# Reading a nanobody interface on a Fido domain-containing protein, edit by edit

The target is a Fido domain-containing protein from Bacteria candidate phyla; the binder is a nanobody. Both are numbered sequentially along the chains shown.

Target sequence: MQFITVDEVKRVAFVLAQKQLVGDEPIPSFESRYAGKLENCLAQSAVTYAKRSLYPTLIDKASIIFYLMIKNHPFLNGNKRIAVTSLMLLMYKNNHWLKVDPRNFYEFAVWIASSPAKLQKEVVEAIKSFIKIHLIKRT

Starting nanobody: DVQLQASGGGSVQAGGSLRLSCVASQNLEDFLMLGWYRQVPGSQRERVALIPSSVGLAAGSVEGRFTISRDNAKNSIYLQMNNLKPEDSAVYYCRASSRDDYWGQGTQVTVSS

The structures and outcomes here are all computed, none measured, so every statement about binding is a model's prediction and not an experimental finding.

## P52A/V55I

In CDR2, P52 packs against the target's F108 and W111, while V55 touches W111 and E122. What happens if the proline is trimmed to alanine and the valine grows by one carbon?

Result: the predicted effect is neutral, and the starting design remains the incumbent. A52 keeps W111 but loses F108. I55 reaches W111 and L119, with a backbone hydrogen bond to W111. Perhaps the smaller residue's loss offsets the larger one's gain, though the pair can't be separated.

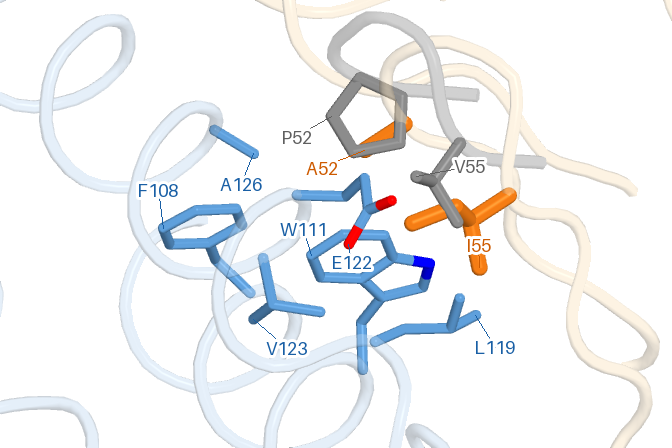
P52A/V55I in close-up, with the old side chains gray, the new ones orange and target residues including F108, W111 and L119 blue. Only one of the repeated predictions is pictured each time, with dashes for its possible hydrogen bonds; some don't hold up in repeat predictions, and the text doesn't count them.

## L32F/L57V/S97A

L32 in CDR1 packs on the target's F108 and F130. L57 in CDR2 lies against W111 and S115, and S97 in CDR3 hydrogen-bonds to N104. Does an aromatic ring at 32 pay off if 57 shrinks and 97 loses its hydroxyl?

Result: the triple edit is predicted to strengthen binding and becomes the incumbent. F32 now touches N104, F108, F130 and H134, and V57 adds S114, while A97 has no steady contact. The broader aromatic surface may outweigh the lost hydrogen bond, but no single edit can claim the gain.

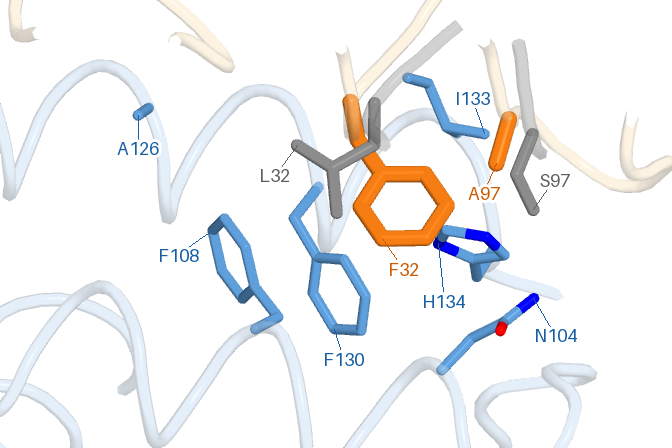
L32F and S97A beside the target's N104, F108, F130 and H134.

## P52N/V55F

In the incumbent, P52 still covers F108 and W111. V55 touches W111, L119, E122 and V123, and its backbone hydrogen-bonds to W111. Can this patch take a polar asparagine and a bulky phenylalanine together?

Result: the modelled interaction gets much weaker, so the incumbent stands. The model finds no placement it trusts, leaving no new contacts to interpret. Phenylalanine's size or asparagine's polarity could be to blame; the round doesn't say which.

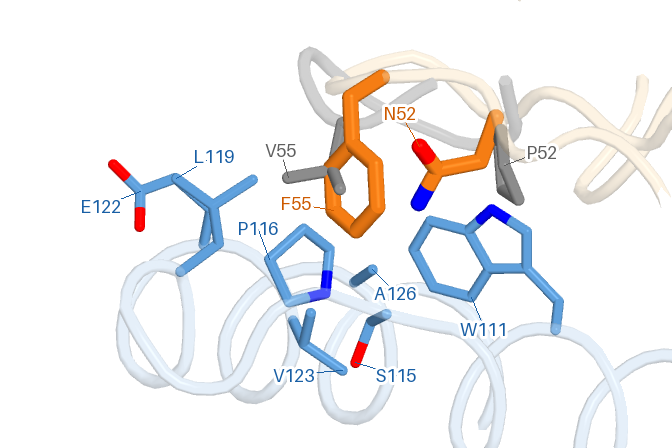
P52N/V55F near the target's W111, L119, E122 and V123.

## M33L

M33, in CDR1, packs on the target's E107 and F108. Leucine is also hydrophobic, but branched and more compact. Is that enough to matter?

Result: yes, the predicted effect is positive, and L33 joins the incumbent. It keeps E107 and F108 and adds N104. As the only edit, it earns the credit: a compact hydrophobic side chain probably suits this spot better than a long, flexible one.

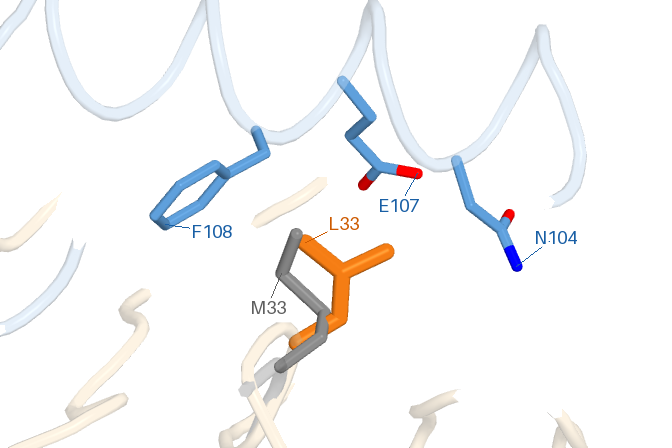
M33L against the target's N104, E107 and F108.

## L33M/P52M/V55I

This round returns methionine to 33, puts another at 52 and lengthens V55 to isoleucine. L33 touches the target's N104, E107 and F108; P52 meets F108, W111 and A126; V55 meets W111, L119 and E122. Can extra reach in CDR2 make up for undoing the leucine?

Result: binding is predicted to weaken sharply, and the incumbent is kept. M33 holds only N104, and M52 loses A126, although I55 gains V123 and a backbone hydrogen bond to W111. Flexible methionines may fit poorly here, but the three edits share the blame.

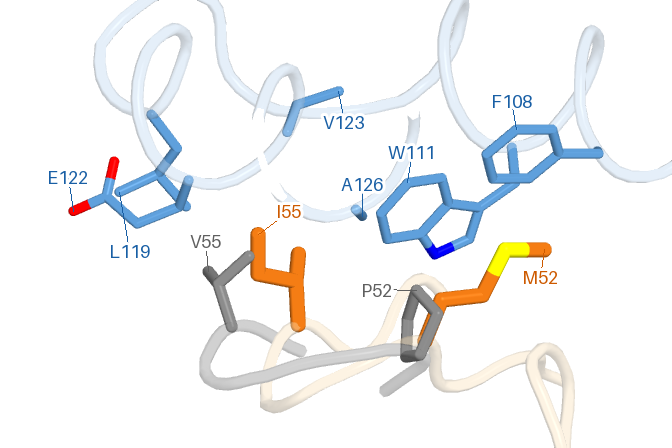
P52M/V55I beside the target's F108, W111, L119 and A126.

## P52A/S98G

P52 packs on the target's F108, W111 and A126. S98, in CDR3, only grazes I133 and H134. How much is lost when both side chains are cut back?

Result: there is no real change in predicted binding, so neither edit is carried forward. A52 retains W111 alone, and G98 still brushes H134. Elsewhere, the binder's R47 forms a salt bridge with the target's E107, which may compensate for the lost packing.

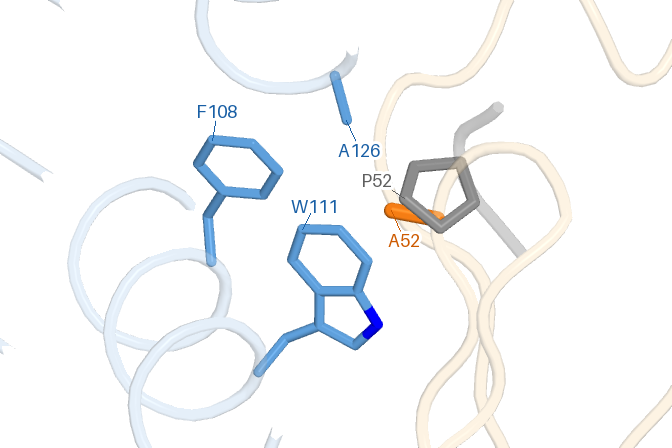
P52A with the target's F108, W111 and A126.

## F32Q/V57A/S98R

F32 spreads over the target's V100, N104, F108, F130 and H134. V57 covers W111, S115 and P116, and S98 sits lightly by I133 and H134. Would polar glutamine, small alanine and charged arginine serve as well?

Result: the predicted effect is strongly negative, and the incumbent survives. With no reliable pose, the new contacts are unknown. Removing two hydrophobic surfaces at once is a plausible cause, though the arginine can't be ruled out.

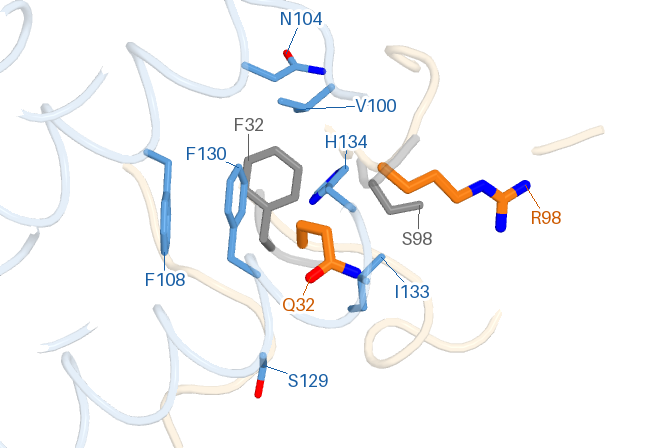
F32Q/S98R near the target's N104, F108, F130, I133 and H134.

## F32M/R95W

Here F32 becomes methionine, hydrophobic but not aromatic. R95, in CDR3, has a hydrogen bond to the target's N104 and a salt bridge with E107; tryptophan replaces it. Can a large ring stand in for a charge?

Result: the modelled interaction becomes far weaker, and the incumbent holds. The model again offers no dependable pose. Tryptophan can't form the salt bridge with E107, a likely part of the problem, but the methionine may contribute.

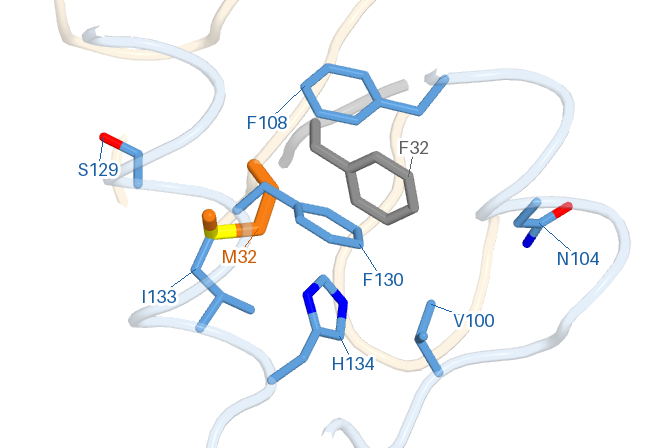
F32M laid onto the earlier design's pose, with the target's V100, N104, F108, F130 and H134.

## L33F

L33 touches the target's N104, E107 and F108, with F108 offering an aromatic partner. Does a phenylalanine at 33 make better use of it?

Result: no, this single edit is predicted to weaken binding greatly, and L33 stays. F33 meets N104, F108 and F130 but loses E107, while F32, P52 and V57 each drop a contact. The ring is probably too bulky here, disturbing its neighbours.

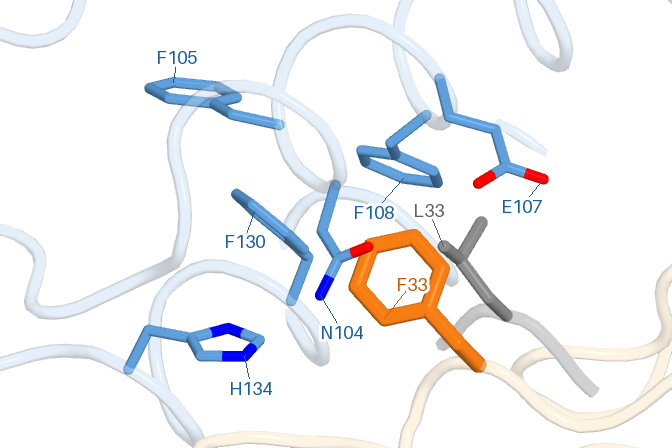
L33F beside the target's N104, E107, F108 and F130.

## F32S/S98G

F32 has five target neighbours: V100, N104, F108, F130 and H134. S98 has only slight contact with I133 and H134. What if the ring gives way to a small hydroxyl and S98 to glycine?

Result: binding is predicted to improve, and both edits enter the incumbent. S32 keeps F130 and gains a hydrogen bond to H134; G98 still skims I133 and H134. That polar contact may help, but the contacts don't fully explain a gain after so much packing is lost, nor does the round separate the edits.

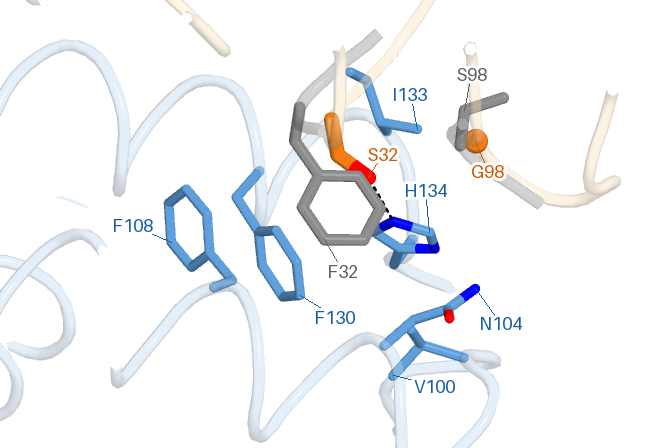
F32S/S98G with the target's N104, F108, F130, I133 and H134.

## S53T/R95K

S53, in CDR2, packs on the target's A126. R95 binds N104 and E107 as before. Threonine adds a methyl group, and lysine keeps the positive charge in a different shape. Is charge alone enough at 95?

Result: predicted binding is essentially level, and the incumbent remains. T53 still packs on A126. K95 keeps the hydrogen bond to N104 but not the salt bridge with E107, which the binder's R47 now makes. Keeping positive charge near E107 may be what preserves the balance.

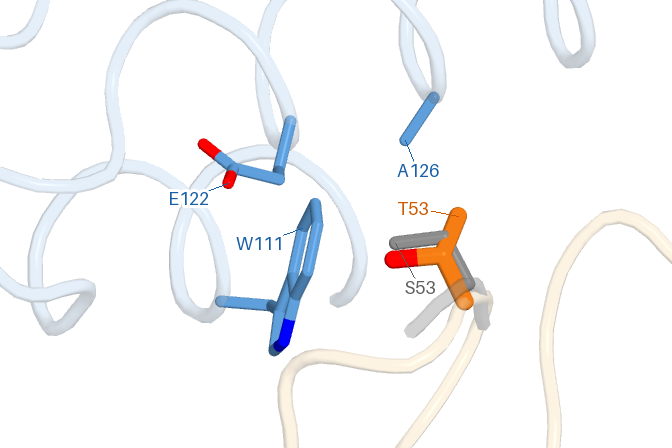
S53T beside the target's W111, E122 and A126.

## S32M/R95H/R99Y

S32 packs on the target's F130 and hydrogen-bonds to H134. R95 pairs with N104 and E107, and R99's side chain hydrogen-bonds to the backbone of I133 and L135. Can methionine, histidine and tyrosine replace all three?

Result: a large loss of predicted binding follows, and the incumbent is unchanged. No pose is trustworthy. Two arginines disappear together, so weaker polar and charged anchoring is a reasonable suspicion, but no edit is isolated.

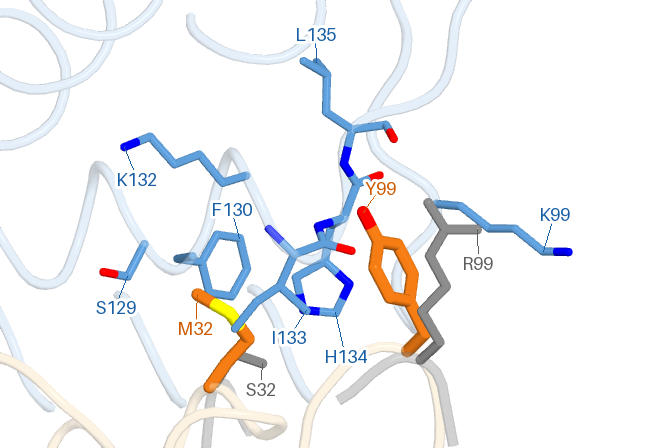
S32M/R99Y laid onto the earlier design's pose, near the target's F130, I133, H134 and L135.

## A97P/G98I

A97 lightly touches the target's N104, and G98 lightly touches I133 and H134. Would a rigid proline and a bulky isoleucine firm up this stretch of CDR3?

Result: the predicted effect is negative, and the incumbent stays in place. Both new residues still make only light contact, while R99 loses its hydrogen bonds to the backbone of I133 and L135. The added rigidity and bulk may be shifting the loop.

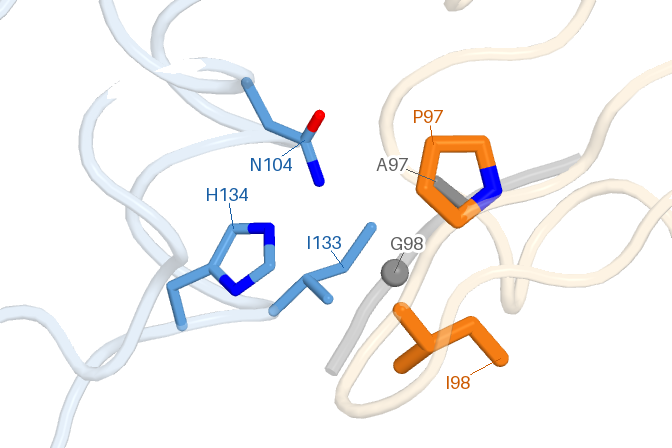
A97P/G98I near the target's N104, I133 and H134.

## D30I

D30, in CDR1, has only marginal contact with the target's I133. Does a hydrophobic partner do better than an acid?

Result: the prediction hardly moves, and D30 is retained. I30 has the same marginal contact, so this position probably lies too far out for its chemistry to count.

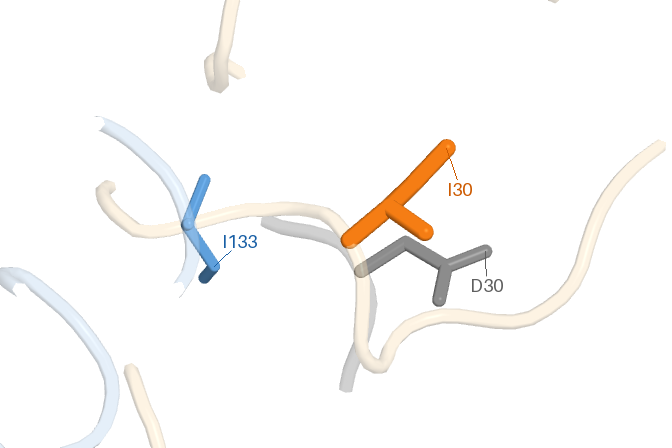
D30I beside the target's I133.

## L33I/G98A

L33 packs on the target's N104, E107 and F108. Isoleucine has the same number of carbons, branched differently, and alanine adds one methyl at 98. Are these changes small enough to pass?

Result: they leave predicted binding about where it was, and the incumbent continues. I33 keeps N104 and F108 but drops E107; A98 makes light contact with N104, I133 and H134. Similar size and hydrophobicity at 33 may explain the tolerance.

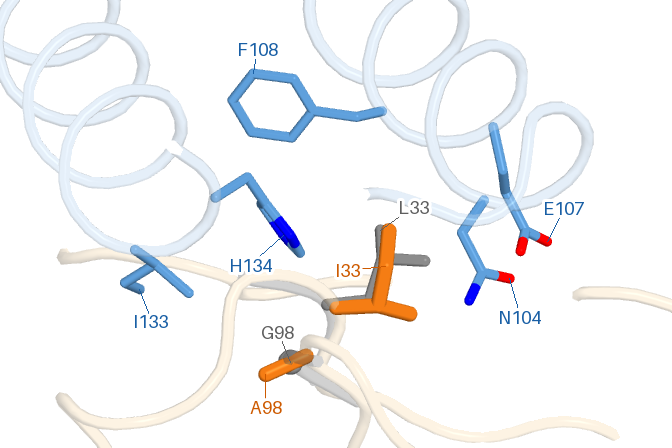
L33I/G98A with the target's N104, E107, F108, I133 and H134.

## R95T

R95 is tested alone: a hydrogen bond to the target's N104 and a salt bridge with E107, exchanged for a short, uncharged threonine. How much rests on this one side chain?

Result: a great deal, since binding is predicted to fall far, and the arginine stays. T95 makes no steady contact, and Y37 loses its hydrogen bond to E107. The missing positive charge opposite E107 is the likeliest reason.

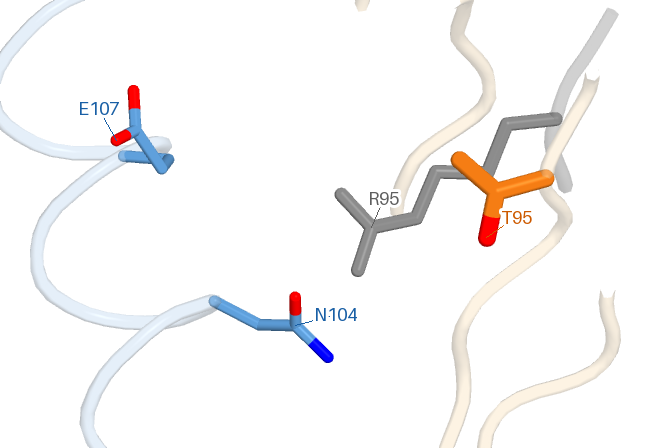
R95T beside the target's N104 and E107.

## A97Y/D101E

A97 and D101, both in CDR3, barely reach the target's N104. Tyrosine and glutamate reach further. Do more contacts mean a better binder?

Result: not here; the modelled interaction gets weaker, and the incumbent is kept. Y97 packs on N104 and hydrogen-bonds to its backbone, and E101 hydrogen-bonds to N104. Yet E101 also sits near the target's own D101, where like charges may repel.

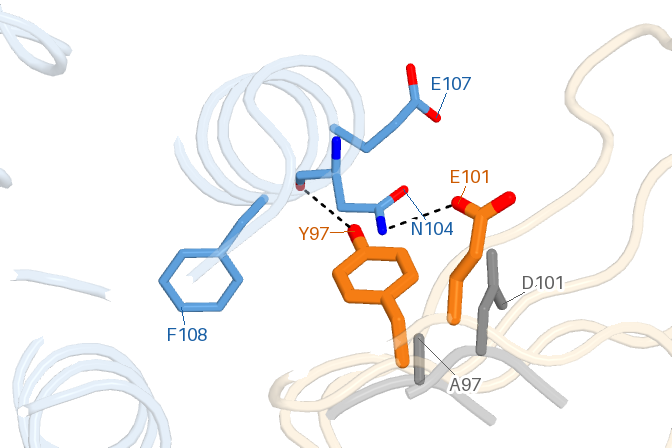
A97Y/D101E near the target's N104, E107 and F108.

## The final design

The overall best is the design that emerged from F32S/S98G. It carries L32S, M33L, L57V, S97A and S98G relative to the start, and its predicted improvement is large.

Final nanobody: DVQLQASGGGSVQAGGSLRLSCVASQNLEDFSLLGWYRQVPGSQRERVALIPSSVGVAAGSVEGRFTISRDNAKNSIYLQMNNLKPEDSAVYYCRAAGRDDYWGQGTQVTVSS

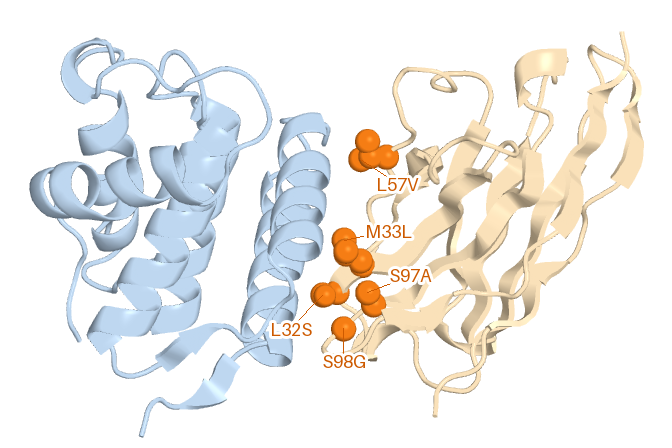
The whole final complex, target pale blue and binder pale orange, with the side chains that differ from the start as orange spheres.

## What this target wants from a binder

The predictions favor a positive charge at 95, facing the target's E107 and N104. Arginine serves, lysine appears tolerated, and threonine alone is very costly. At 33 they favor a compact, branched hydrophobic residue: leucine beats methionine, isoleucine seems acceptable, and phenylalanine should be avoided.

CDR2 covers W111 and its neighbours through L50, P52, V55 and V57. Valine works at 55 and 57, and alanine at 52 looks tolerable. Asparagine or methionine at 52, phenylalanine at 55 and alanine at 57 appear only in failed combinations, so they call for caution, not a verdict.

Position 32 is less settled. Phenylalanine and then serine each arrive with a gain, always in company, while glutamine and methionine appear only in large losses. At 97 and 98, small residues accompany the better designs, and bulk or rigidity brings no benefit. R99 is worth keeping for its hydrogen bonds to the target's backbone, though its replacement was never tested alone. Above all, the predictions favor well-matched charge and size over a longer list of contacts.